Interviewer: What is the target, and where is the site?

Designer: It is ThiS, a thiamine biosynthesis protein from Cloacibacillus sp. An23. The site spans several strands, nearby loops and the C-terminal tail. All structures and binding effects here come from computation, not measurement.

Interviewer: The target sequence is: MRNLKIVLNGEAFDCPDGTTLLGLIRLRGLAPERVAAEAGGAIVRRSDFGSFVLSPGERVELVHFVGGG

The starting antibody Fv is: VH: QVQLQQSGPGLVKPSQTLSLTCGISGDSVSKSRVAWNWLRQSPSRGLEWLGRTYLLLQWLNDYAVSMKSRITINPDTSRNQFSLQLNSVTPEDTAVYYCARTTNSDPNNEIKQPIVWGRGTLVTVSS VL: QSVLTQPPSASGTPGQRVTISCSGSSSDIDPDSINWYQQVPGKPPKLLIYYNNKRPSGVSDRFSGSKSGTSASLAISGLQSEDEADYYCEALDAKKGSVVFGGGTKLTVL

Here is the predicted structure of the unmutated complex.
């Protein structure tokens, strides 16, 4: 219906209205099990990715580090 | 160019604490979307990831489950370095220890040199 | 004890294609983002493959990764003497939240 505008890792990003944090991670092609996320001013637990619905203007930091080194 | 310089003693007695430091040049330990890792490698246990520290809203740590009870990894922003402390060591902790900088990956884009490694430090745990 | 199983050794002659397998020992190992590393003796490991089949810049296209069912494979085509090294797979143990490595495969070029 309408796009949601967020700030992802410091850059503008458009996604569908109603997108969850898990949905965003998958849109980016990331493995959720390897991701740490900050949204809504807090670290979001991986178990909560599927229930965290993004808001307009949401500032999201996703980190997914290459391997363990 | 980012470079990592490891330092610390090469011999530690059983039951003591193993302490290593990794100095960083060409980058800041506080850089966003970067993690500072410790790994080790030994003939008996192979290559093992021990843990990492990184800044995401606050300083966070991820530790290997097998190491959680004994390991601490700390950033030092004033000296631009990060450290490993491993308590209560035994001879099984004898290994080459590596520090490593890892960056975010994006499976849709090629990445260039996503991991920077220290040279490695052999630490022997022996009486 | 590695929860990722690799053959301890592999071999080939120059020009051949060699594959190295990696399989998880439990359902908690996430096979969707397997990484592969090459390690020449005396040096730290080098990332060859991330996210199952992606190559970082500077890694030859002779190296490729794939996933089939519960296992992953690293393939090396056009085998060269410089490919003689140890090769490790790496995955996430999702239940434990830990990065785990395979036991390694020593590749000999005959």
């Amino acid at each position: 219906m309408r796009n949601l505008k967020i700030v992802l890792n410091g850059e503008a990003f458009d996604c569908p209205d109603g997108t969850t944090l898990l949905g965003l991670i998958r849109l980016r092609g990331l493995a959720p099990e390897r991701v740490a996320a900050e949204a809504g001013g807090a670290i979001v637990r991986r178990s909560d990715f599927g229930s965290f619905v993004l808001s307009p203007g949401e500032r999201v930091e996703l980190v997914h580090f290459v391997g363990g080194g | 160019q980012v470079q990592l310089q490891q330092s610390g003693p090469g011999l530690v007695k059983p039951s003591q604490t193993l302490s290593l430091t990794c100095g960083i040049s060409g980058d800041s330990v506080s850089k966003s979307r970067v993690a500072w890792n410790w790994l080790r490698q030994s003939p008996s246990r192979g290559l093992e990831w021990l843990g990492r520290t990184y800044l995401l809203l606050q300083w966070l740590n991820d530790y290997a489950v097998s190491m959680k009870s004994r390991i601490t990894i700390n950033p030092d922003t004033s000296r631009n370095q990060f450290s490993l402390q491993l308590n209560s060591v035994t001879p099984e902790d004898t290994a080459v220890y590596y520090c490593a900088r890892t960056t975010n990956s994006d499976p849709n884009n090629e990445i260039k040199q996503p991991i920077v490694w220290g040279r490695g430090t052999l630490v022997t745990v022996s009486s | 004890q590695s929860v990722l199983t690799q053959p301890p050794s592999a071999s080939g002659t120059p020009g051949q294609r060699v594959t190295i397998s990696c399989s998880g020992s439990s359902s908690d190992i996430d096979p969707d983002s397997i990484n592969w590393y090459q390690q020449v003796p005396g040096k730290p490991p080098k990332l060859l493959i991330y996210y199952n089949n992606k190559r970082p810049s500077g890694v030859s296209d002779r190296f490729s990764g794939s996933k089939s069912g519960t296992s992953a494979s690293l393939a090396i085509s056009g085998l060269q003497s410089e490919d003689e090294a140890d090769y490790y797979c790496e995955a996430l143990d999702a239940k434990k939240g830990s990065v785990v490595f395979g036991g390694g495969t020593k590749l000999t070029v005959l």

Numbering is sequential along each chain. Binder residues carry VH or VL, and the others are the target's. What is the expected outcome of VH V34W, in CDR-H1?

Designer: Probably unchanged binding. Valine only grazes F65, and tryptophan finds no lasting contact, so its bulk seems to add nothing. Valine stays.

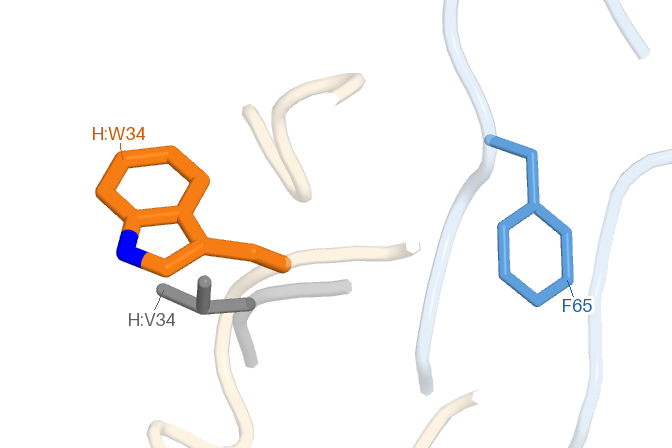
VH V34W beside F65, with old side chains gray, new ones orange and target residues blue. The close-ups each come from a single predicted structure, whose polar contacts are dashed; the description keeps to bonds found in a majority of the models.

Interviewer: Estimate how VL S33Q+Y51Q, in CDR-L1 and CDR-L2, affects binding.

Designer: It likely maintains it. VL Y51's hydrogen bonds to A31 and H64 go, but VL Q33 reaches both residues, perhaps compensating despite losing serine's bonds to R34. Neither swap is kept.

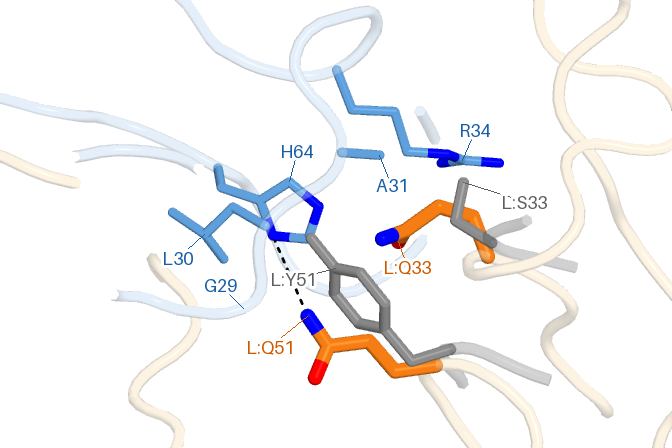
VL S33Q+Y51Q with L30, A31, R34 and H64.

Interviewer: Is VH P107I+VL Y51R predicted to be an improvement?

Designer: Yes, and it becomes the working design. In CDR-H3, proline's packing on G29 and L30 gives way to a backbone hydrogen bond with R28. Arginine trades tyrosine's contacts for a bond to G29's backbone. Removing proline may free the loop, but the swaps' effects can't be separated.

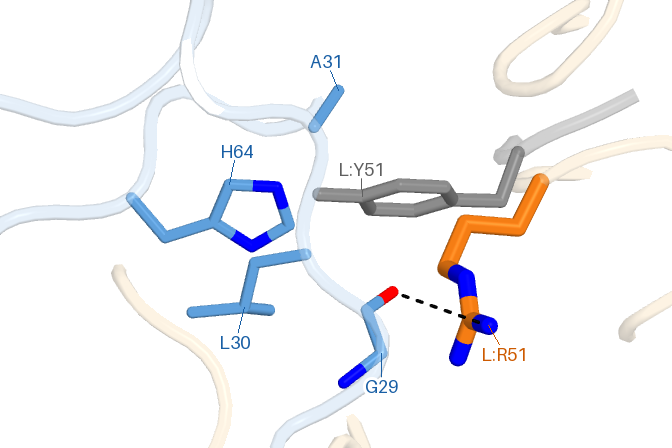
VL Y51R with G29, L30, A31 and H64.

Interviewer: Does VH R33S+L56V give better affinity?

Designer: No, far poorer predicted affinity. Serine loses arginine's salt bridge to E61 and hydrogen bond to N9. In CDR-H2, valine holds I43 and V63 but loses A36, A37, E38 and E61. Both side chains look too short.

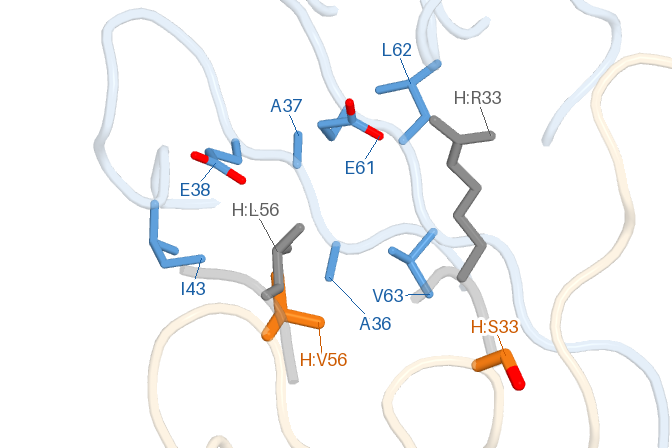
VH R33S+L56V with A36, E38, I43, E61 and V63.

Interviewer: What do you expect from VH N104V+I107F?

Designer: Probably much diminished binding. Valine adds packing on V63, and phenylalanine on E11 and R28. VH N109 loses its bond to G29, but the contacts don't explain so large a drop.

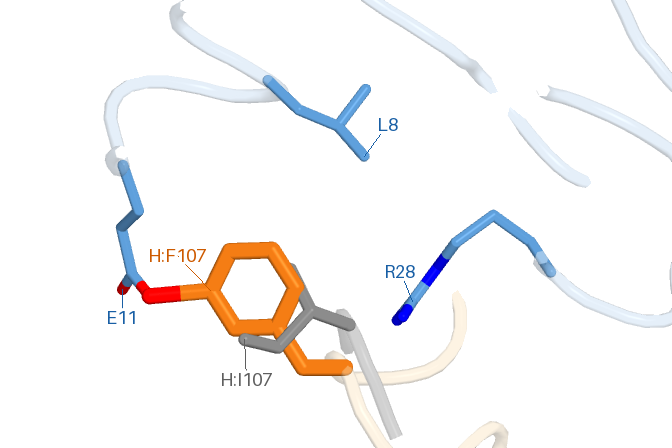
VH I107F with L8, E11 and R28.

Interviewer: Your estimate for VH Y54S, in CDR-H2?

Designer: It likely impairs binding severely. Tyrosine lies against A36 and F65, while serine reaches only F65. This lone swap suggests that the hydrophobic patch needs a large side chain covering it.

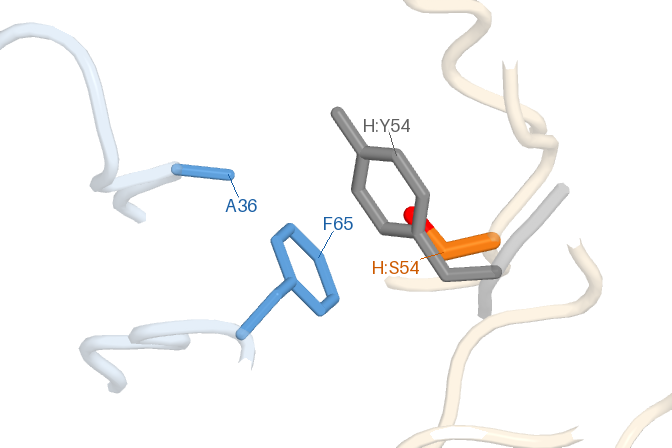
VH Y54S with A36 and F65.

Interviewer: Is VH R33T+VL S33N predicted to beat the working design?

Designer: No, it is a step backward. Threonine gives up N9 and E61, and asparagine only brushes R34, where serine made a backbone hydrogen bond. Either loss could be responsible.

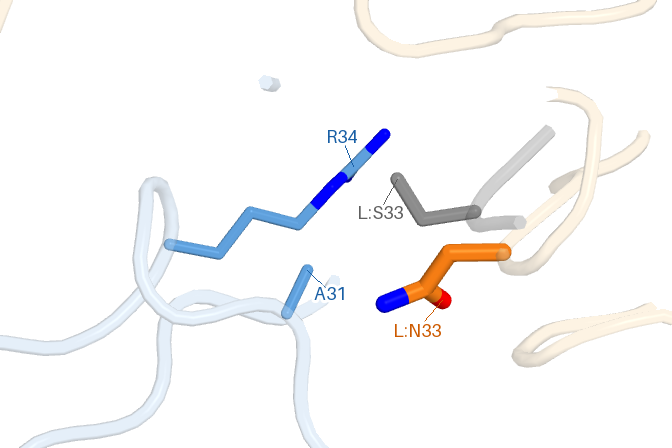
VL S33N with A31 and R34.

Interviewer: Does VH T102N+N104Q, in CDR-H3, raise affinity?

Designer: No, predicted affinity is about equal. The new amides hydrogen-bond to the backbone of V66 and G67, and of L62 and H64, respectively. Bonds to G29 and G69 disappear elsewhere, perhaps cancelling the gain. The working design stands.

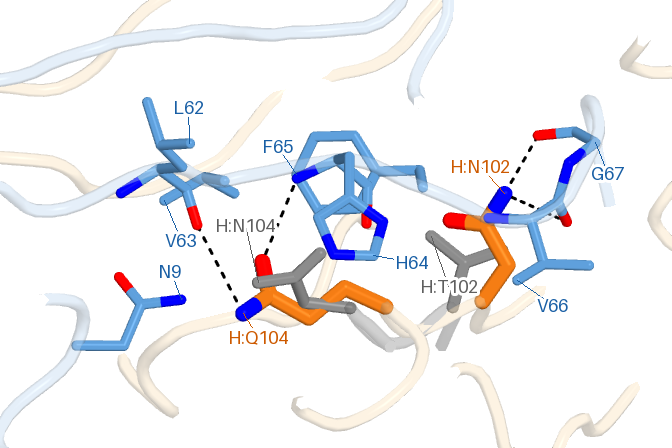
VH T102N+N104Q with L62, H64, V66 and G67.

Interviewer: What is the expected outcome of VH Y54S+VL L92M?

Designer: Probably far weaker binding. Serine loses A36 and scarcely meets F65, while methionine in CDR-L3 keeps E33 but loses R34. The serine alone was already very costly, so methionine's effect is unclear.

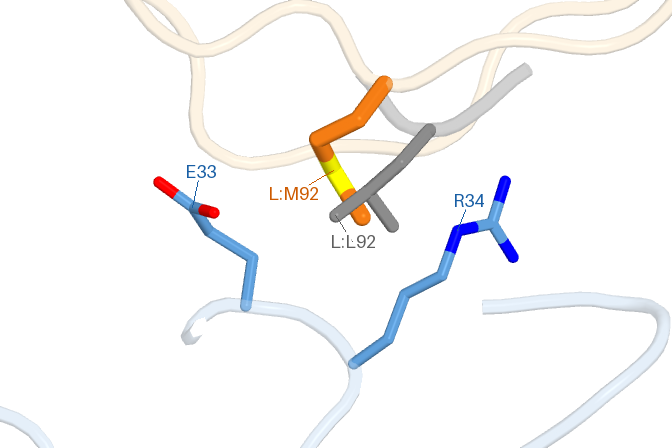
VL L92M with E33 and R34.

Interviewer: Estimate the effect of VL L92V.

Designer: It likely improves binding, and joins the working design. Valine packs against E33 and R34 just as leucine does. A compact side chain may fit more easily, though the contacts show no reason for the gain.

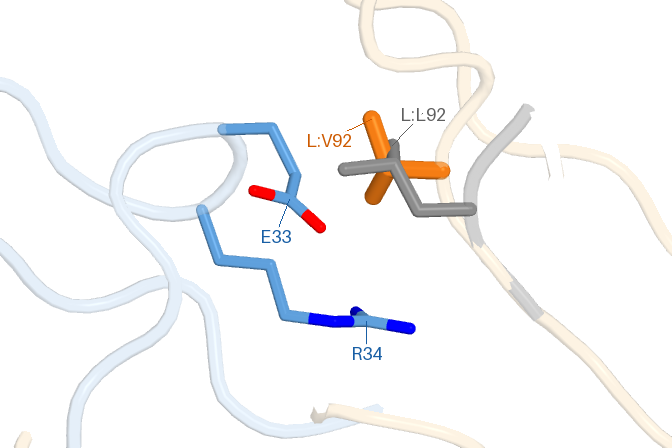
VL L92V with E33 and R34.

Interviewer: Is VH L57F+VL V99Y a predicted improvement?

Designer: No, a large step backward. In CDR-L3, tyrosine adds contacts with E33 and R34, but in CDR-H2, phenylalanine keeps only E38, losing leucine's hold on A42 and I43. Either ring may fit badly.

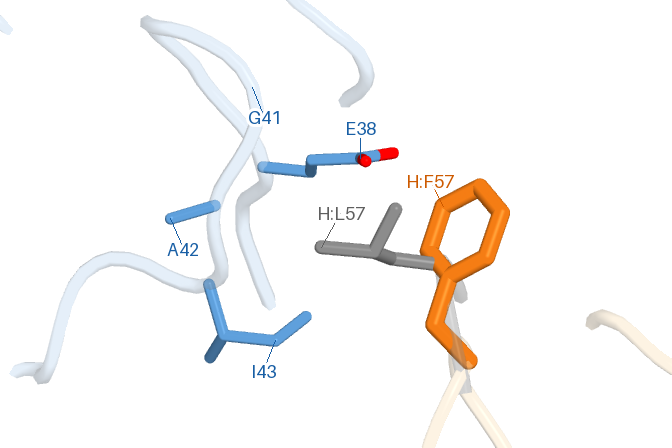
VH L57F with E38, A42 and I43.

Interviewer: Does VL S33D+R51Y give better affinity?

Designer: Yes, better predicted affinity, and both carry forward. Aspartate forms a salt bridge with R34, though it sits near the like-charged E33. The restored tyrosine leaves arginine's G29 contact to pack on L30, A31, R34 and H64, hydrogen-bonding to H64 and A31's backbone. A ring with a hydroxyl seems suited to this mixed surface.

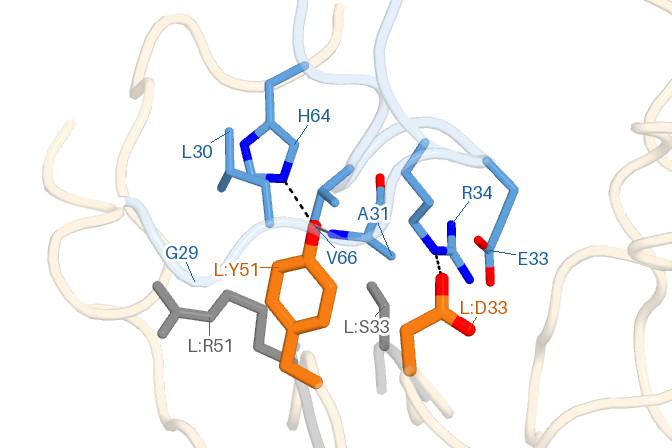
VL S33D+R51Y with L30, A31, E33, R34 and H64.

Interviewer: What do you expect from VH D106P+I107W?

Designer: Probably much diminished binding. Proline meets H64 where aspartate had no stable contact, and tryptophan adds L30 to isoleucine's packing on R28. But VH N37 loses G68 and VH T102 loses F65. Stiffness or bulk in CDR-H3 may disturb the hold on the tail.

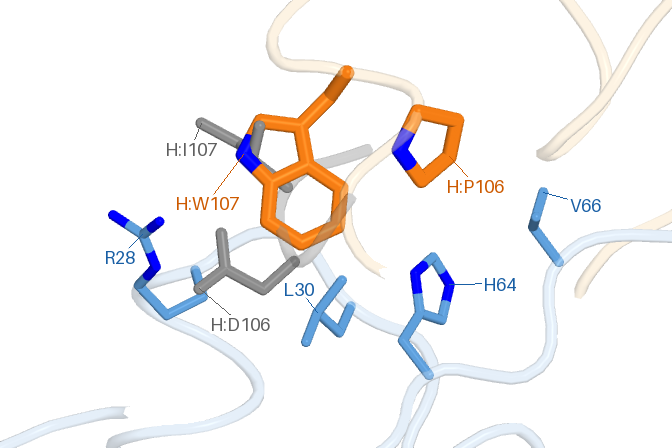
VH D106P+I107W with R28, L30 and H64, the old binder laid onto the new pose.

Interviewer: Your estimate for VH N108D+VL E90I?

Designer: It likely impairs binding badly. Aspartate turns a glancing contact with R28 into a salt bridge, but isoleucine in CDR-L3 abandons glutamate's bridge to R34, and the binder shifts position. The R34 pairing may matter more, though neither swap is isolated.

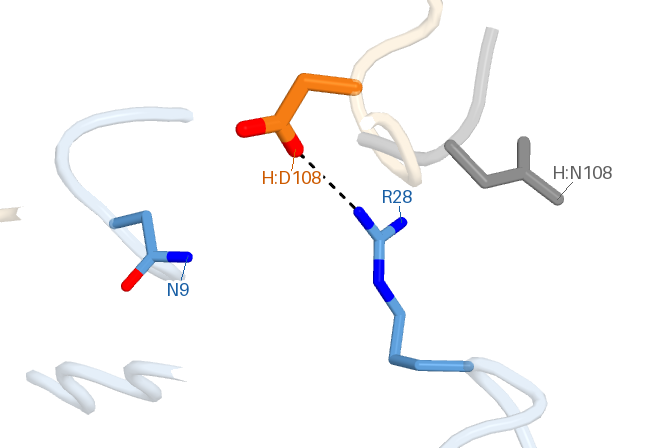
VH N108D with N9 and R28, the old binder laid onto the new pose.

Interviewer: Is VL D33S predicted to improve on the working design?

Designer: No, they are roughly equal, so aspartate stays. Serine replaces the R34 salt bridge with a hydrogen bond and removes the like charge near E33. This suggests that restoring VL Y51 supplied most of that pair's gain.

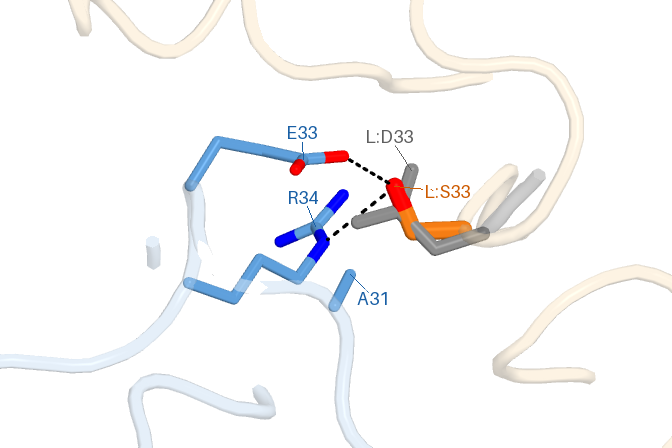
VL D33S with A31, E33 and R34.

Interviewer: Does VH R33F+N37Y, in CDR-H1, raise affinity?

Designer: No, predicted affinity is poorer. Phenylalanine still touches N9 and E61, and tyrosine touches G68, but the salt bridge and both backbone hydrogen bonds are gone. Packing seems a poor substitute for those polar links.

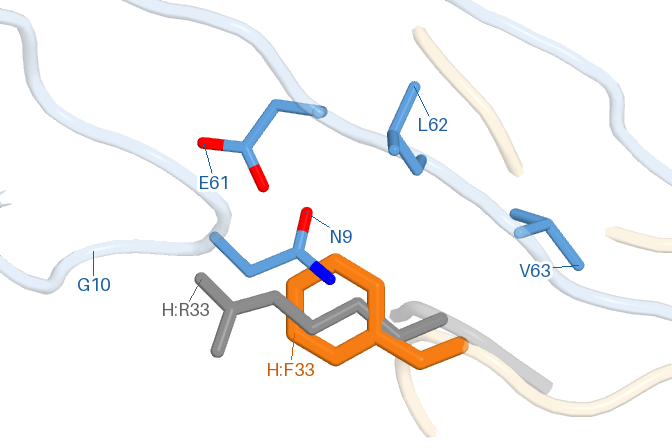
VH R33F with N9, E61 and V63.

Interviewer: What is the expected outcome of VH Y54F?

Designer: Probably diminished binding. Phenylalanine keeps A36 and F65 and adds V63, while VH N37 loses G68. Tyrosine's hydroxyl has no evident target partner, so the reason is uncertain.

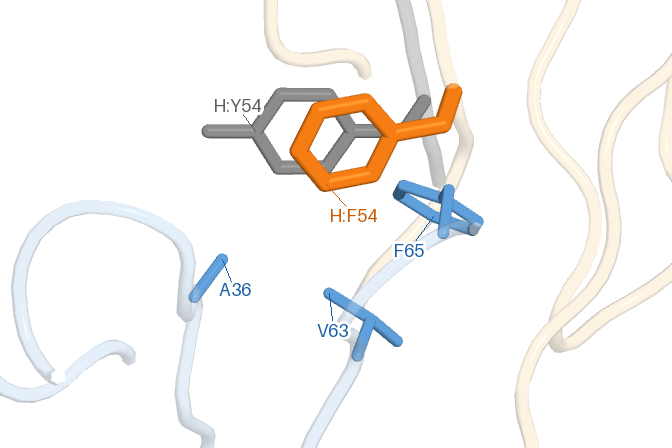
VH Y54F with A36, V63 and F65.

Interviewer: Which design is best overall?

Designer: The one with VH P107I+VL S33D+VL L92V. It is predicted to bind far better than the start, with a confidently modelled interface. Its sequence is: VH: QVQLQQSGPGLVKPSQTLSLTCGISGDSVSKSRVAWNWLRQSPSRGLEWLGRTYLLLQWLNDYAVSMKSRITINPDTSRNQFSLQLNSVTPEDTAVYYCARTTNSDINNEIKQPIVWGRGTLVTVSS VL: QSVLTQPPSASGTPGQRVTISCSGSSSDIDPDDINWYQQVPGKPPKLLIYYNNKRPSGVSDRFSGSKSGTSASLAISGLQSEDEADYYCEAVDAKKGSVVFGGGTKLTVL

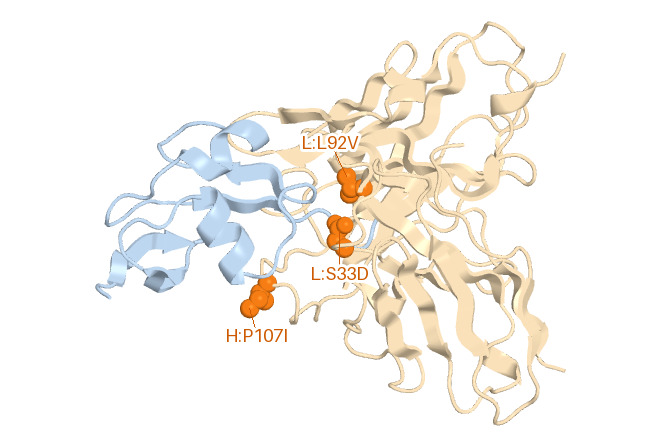
The final complex, target pale blue and binder pale orange, with side chains that differ from the start as orange spheres.

Interviewer: What does this target want from a binder?

Designer: The predictions favor tyrosine at VH 54 over A36 and F65, and leucines at VH 56 and 57 around I43. They favor arginine at VH 33 for E61 and N9, and asparagine at VH 37 for the tail's backbone, although those leucines and polar residues only ever changed alongside another swap.

Around R34, they favor glutamate at VL 90, compact valine at VL 92, and either aspartate or serine at VL 33. Tyrosine suits VL 51, facing A31 and H64, and isoleucine suits VH 107, beside R28.

Avoid shrinking the CDR-H2 side chains or giving up the bridges to E61 and R34. Be wary of aromatics at VH 57, VH 107 and VL 99, since every variant carrying one is predicted to bind far worse, even with new contacts.